# Nanobody substitutions at the surface of a streptococcal ABC transporter

A phenylalanine, set in a loop beside a tyrosine, is the landmark of the site examined here on the multidrug ABC transporter ATPase and permease of Streptococcus. The binder is a 112-residue nanobody, numbered sequentially along its chain. All structures and outcomes are computer predictions, not measurements.

Target sequence: MNFNHVYFGYDENRPVLKDITCSIFKGQKIAFVGPSGSGKSTIVRLLEQFYKPLSGDILMEQSSIYDFNLKEWRSKIAWVSQNNAVLSGSIRDNLCLGLNRLVTDDELMKVLDLVPLGDEIRSMKEGLDTEVGERGRFLSGGQSQRLQIARTYLKDAEILIFDESTANLDADSEYAIISILYSALKEKTVVIIAHRLSTVKDVDCIFFLEERKITGSGTHKELLENHERYARFVQEQMIE

Starting nanobody: EVQLVESGGGLVQAGGSLRLSCVASGIILNSDGMAWYRQPPGNERDWVATIEPEGTPYADSVKGRFTVSRDNAKNTLYLQMNSLEPEDTATYYCWDHYFDIWGQGTLVTVSS

Substitutions always refer to the nanobody, and each variant is made from, and compared with, the best design so far.

1. E52D shortens a CDR2 acid and F99W enlarges a CDR3 ring. Neither original residue has assignable contacts, because the starting design cannot be placed reliably. The variant is a better predicted binder and is kept. D52 hydrogen-bonds to target Y51, while W99 lies against target A85, V86, L87, L97 and R151. Either could help anchor the complex.

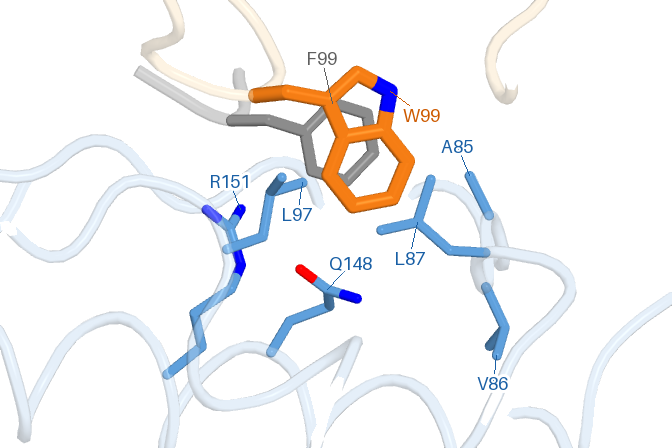
F99W beside target A85, V86, L87, L97 and R151, with the old side chain gray, the new one orange and target residues blue. Only one of the repeated predictions is pictured each time, with dashes for its possible hydrogen bonds; some don't hold up in repeat predictions, and the text doesn't count them.

2. T50N replaces a CDR2 threonine that contacts target F50 and Y51 and hydrogen-bonds to the F50 backbone. The predicted effect is positive, and N50 is retained. It preserves that bond but leaves Y51, where binder D52 now packs while forming a salt bridge with target R45. Asparagine may let this neighbor settle more favorably.

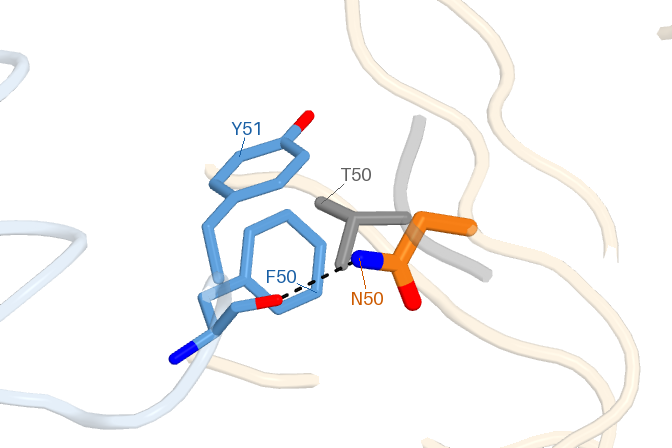
T50N with target F50 and Y51.

3. D32L alters a CDR1 residue that grazes target R45, F50 and N83. Y98T removes a CDR3 ring that rests on target W79 and S81 and hydrogen-bonds to Q148. The pair is predicted to be deleterious. Both replacements make only marginal contact, and binder H97 loses its bonds to target R74. Threonine is probably too short to substitute for tyrosine.

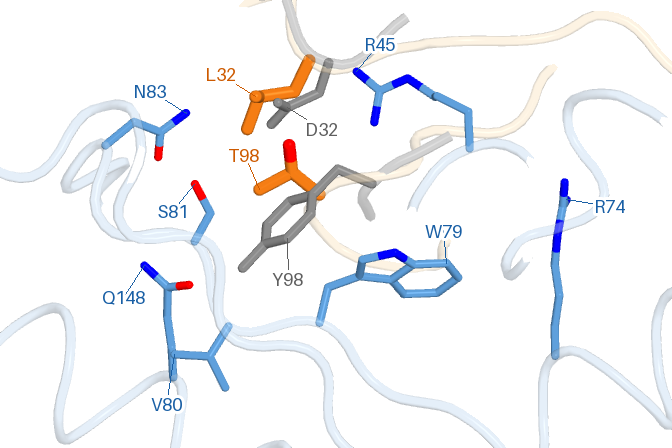
Y98T and D32L near target R45, W79, S81, N83 and Q148.

4. Y98D replaces the same tyrosine, while D100F removes a CDR3 acid lying against target R74. This variant is a poorer predicted binder. F100 reaches target E48, R74, I77 and W79, but D98 hardly makes contact. The nanobody also shifts, bringing its own R45 near target K71, where the like charges may repel.

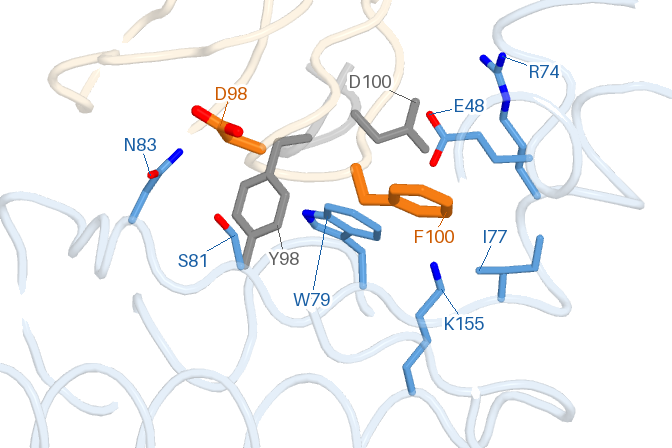
Y98D and D100F among target E48, R74, I77, W79 and S81.

5. S31D and D32K rearrange charge in CDR1, where S31 has no stable partner and D32 only brushes the target. The combination is predicted to be advantageous and is carried forward. D31 remains unengaged, whereas K32 packs against target N83, perhaps through its greater reach. The two contributions cannot be separated.

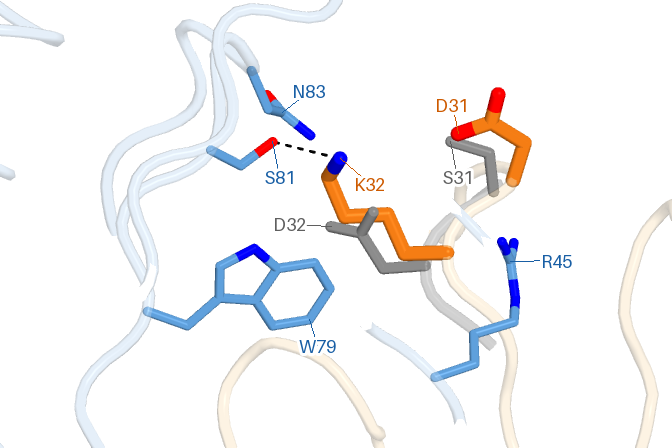
D32K and S31D near target R45, W79, S81 and N83.

6. I51V and T56I change two CDR2 residues, the first skimming target F50 and the second making no lasting contact. The predicted effect is strongly negative. Neither replacement engages the target, and binder D52 loses its packing on F50. Direct contacts explain little, so altered support for the loop is a possibility.

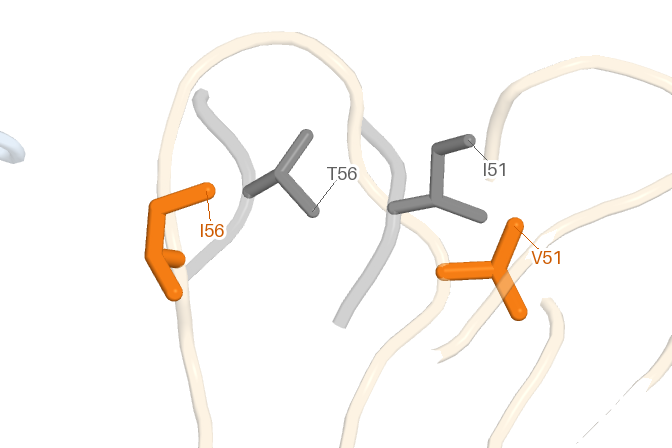
I51V and T56I, with no target residue close enough to draw.

7. K32N shortens the residue resting on target N83, and W99F shrinks the ring against target A85, L87, L97 and R151. Together they are predicted to be damaging. N32 loses steady contact. F99 keeps the same partners, although its smaller ring may cover them less fully.

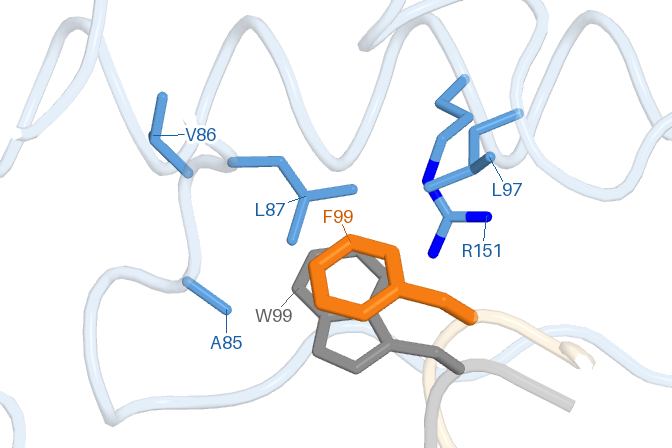
W99F against target A85, V86, L87, L97 and R151.

8. I27L modifies a CDR1 contact with target L87, and E54G removes a CDR2 side chain lying on target Y10. The result is a poorer predicted binder. L27 still meets L87, but G54 scarcely reaches Y10. Lost packing or a more flexible loop could be responsible.

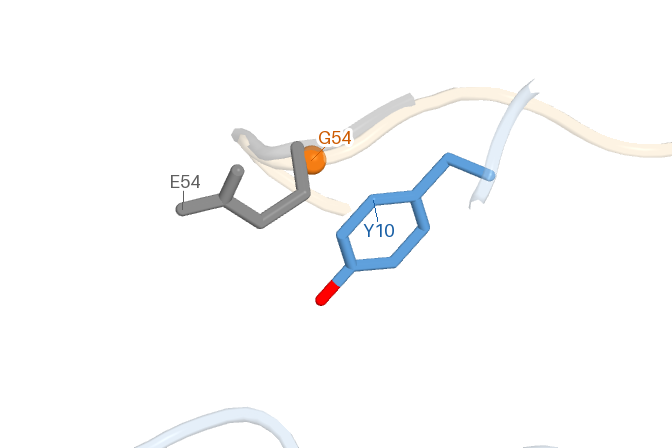
E54G beside target Y10.

9. N50W and D52W replace the polar residues that bond to the target's F50 backbone, R45 and Y51. The variant is predicted to be severely damaging, and no reliable complex emerges. Two bulky rings probably crowd this surface while removing its hydrogen bonds and salt bridge.

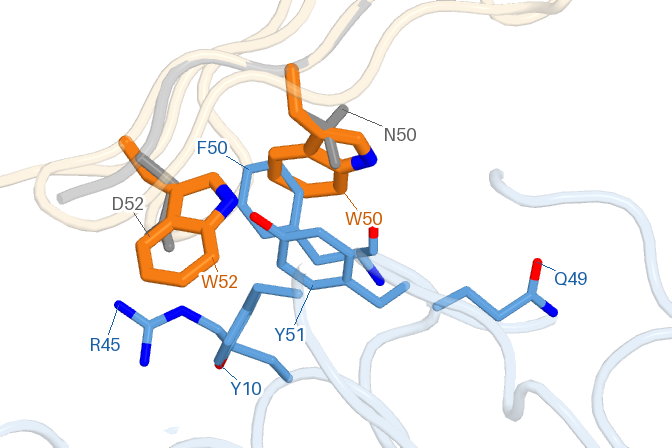
D52W and N50W, laid onto the earlier design's pose, near target Y10, R45, F50 and Y51.

10. E54L and P57W alter CDR2 residues that lie on target Y10 and Y51, respectively. Predicted binding is much poorer. L54 adds contact with target S41, and W57 spreads across F8, G9, Y10 and Y51, but binder Y37 and W102 leave target L70. The local gains may come at the expense of fit elsewhere.

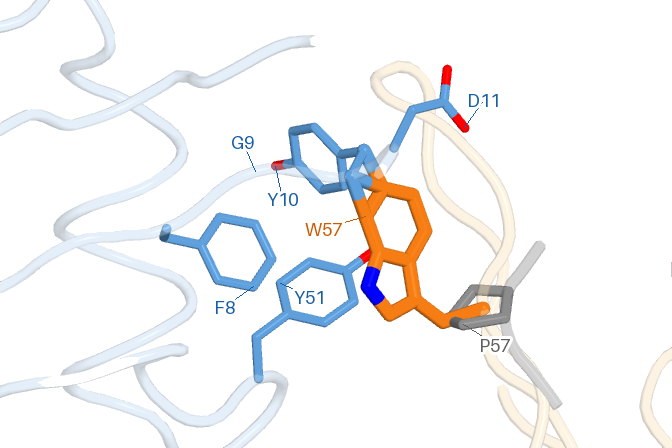
P57W against target F8, G9, Y10 and Y51.

11. G26R changes a CDR1 glycine whose backbone bonds to that of target S88. H97L replaces a CDR3 histidine that hydrogen-bonds to target E48 and packs against E48, F50 and W79. The predicted effect is negative. R26 keeps the backbone bond and gains a salt bridge with target D93. Binder L97 preserves the packing but cannot bond to E48, a plausible cost.

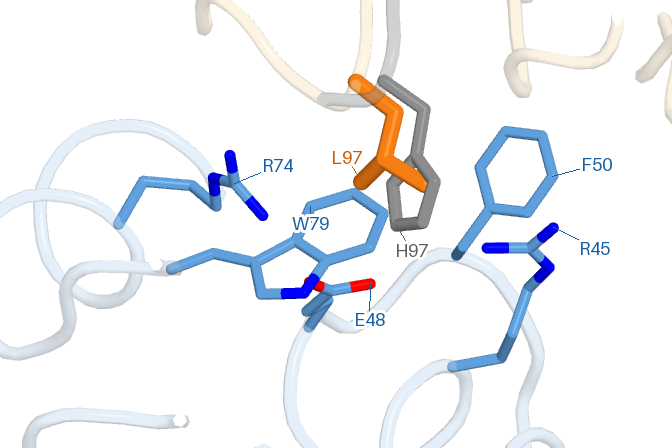
H97L among target E48, F50, R74 and W79.

12. I28V in CDR1 and G55D in CDR2 affect residues only lightly touching target E134 and Y51, respectively. The pair is predicted to be highly deleterious, leaving no dependable placement. Such faint contacts do not explain this, though the loop may need glycine's backbone freedom.

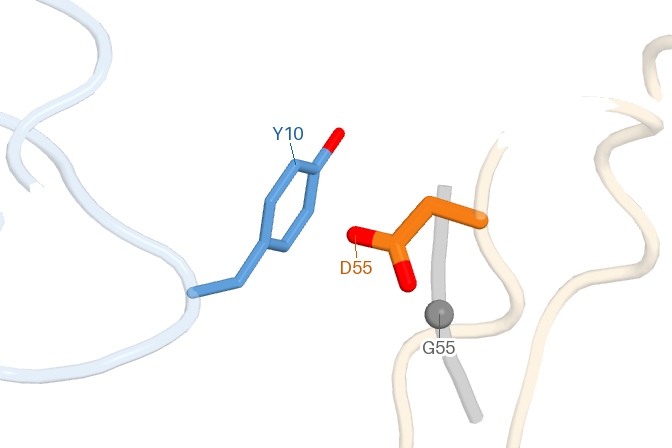
G55D near target Y10.

13. N50T and W99F restore the starting residues at the contacts with target F50 and the L87 patch. This is a far poorer predicted binder that cannot be docked with confidence. Each reversion features in an earlier, weaker design that still docks, suggesting that their costs accumulate.

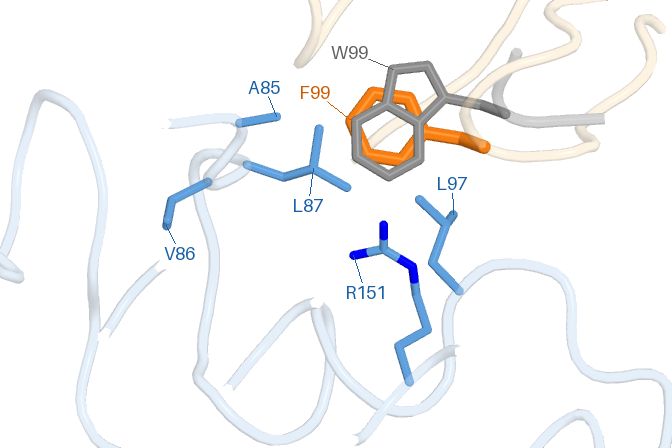
W99F with target A85, V86, L87, L97 and R151.

14. G26T and H97M revisit the residues bonded to target S88 and E48. The substitutions are predicted to be deleterious. T26 loses the backbone bond and just brushes target L87. M97, like leucine, packs without bonding to E48, again suggesting that hydrophobic bulk cannot replace histidine's polar ring.

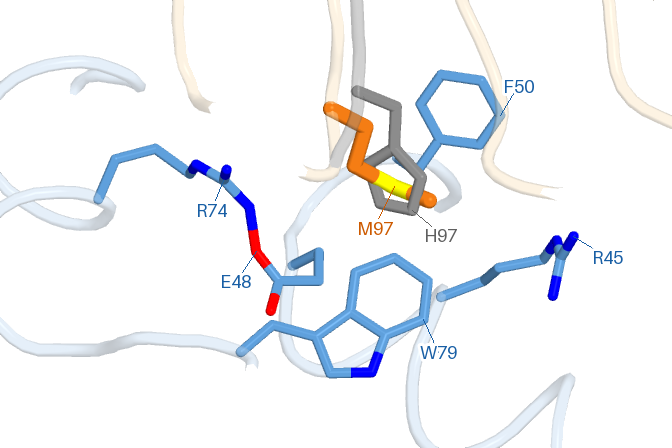
H97M among target E48, F50, R74 and W79.

15. T56I is made alone, at a position without a steady target partner. The predicted effect is negative. I56 also makes no stable contact, so the interface offers no explanation. The penalty is smaller than in variant 6, implying that I51V adds a cost there.

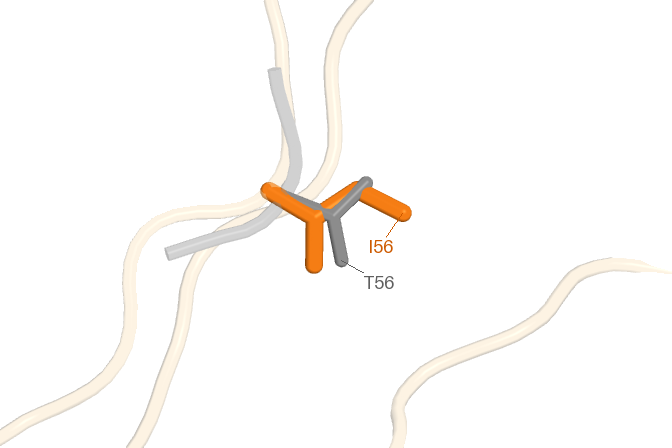
T56I, with no target residue within drawing distance.

16. I27R and I51N put polar side chains in place of isoleucines that rest on target L87 and graze F50, respectively. The variant is predicted to be very damaging. R27 still meets L87, and N51 has no steady partner. Arginine may suit a leucine surface poorly, and I51 may support the nanobody's own fold.

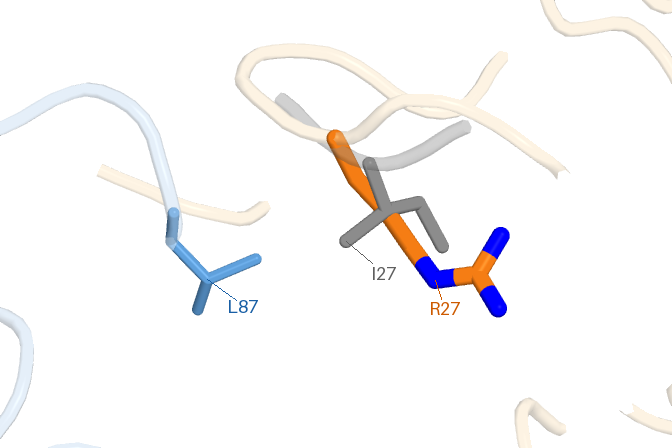
I27R beside target L87.

17. P57M replaces the proline on target Y51, and W95Q removes a CDR3 ring packed against target F50, L70 and R74. The pair is predicted to be beneficial and is adopted. M57 spans target F8, Y10 and Y51, while Q95 only skims R74. The nanobody shifts: its G26 bonds to the target L87 backbone instead of S88, its I28 packs on L87, and its D31 bonds to N83. Methionine's flexibility, room left by tryptophan, or both may permit this fit.

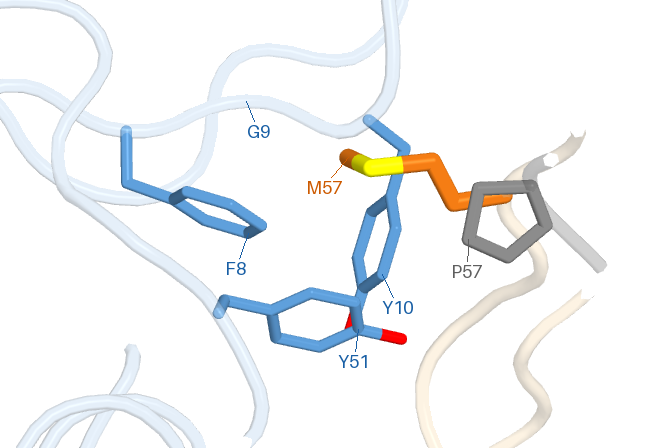
P57M against target F8, G9, Y10 and Y51.

Variant 17 is the best overall, a far better predicted binder than the start, with a confidently modelled interface. It carries S31D, D32K, T50N, E52D, P57M, W95Q and F99W.

Final nanobody: EVQLVESGGGLVQAGGSLRLSCVASGIILNDKGMAWYRQPPGNERDWVANIDPEGTMYADSVKGRFTVSRDNAKNTLYLQMNSLEPEDTATYYCQDHYWDIWGQGTLVTVSS

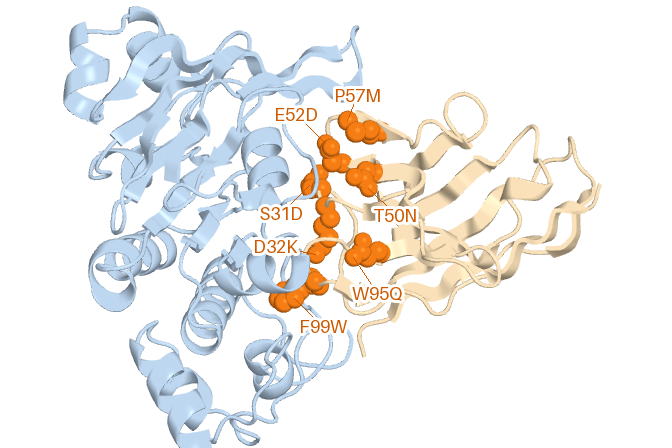
The final complex, with the target pale blue, the nanobody pale orange and side chains that differ from the start as orange spheres.

For this target, the predictions favor compact polar residues in CDR2: N50 bonding to the target F50 backbone, and D52 to target Y10 and Y51. Beside them, binder E54 and the flexible M57 cover the aromatic patch around Y10.

In CDR3 they favor rings that both pack and hydrogen-bond: H97 at target E48 and F50, Y98 at W79, and W99 at N84, V86, L97 and R151. Binder D100 supplies an acid for target R74. In CDR1, G26 and the hydrophobic I28 meet target L87, while the polar D31 and K32 bond to N83 and N84.

The predictions disfavor paired tryptophans at binder positions 50 and 52, small residues at 98, nonpolar replacements for H97 and isoleucine at 56. They also suggest preserving binder I51 and G55 despite their scant contact. Most of these preferences come from paired substitutions, and only T50N and T56I are tested alone.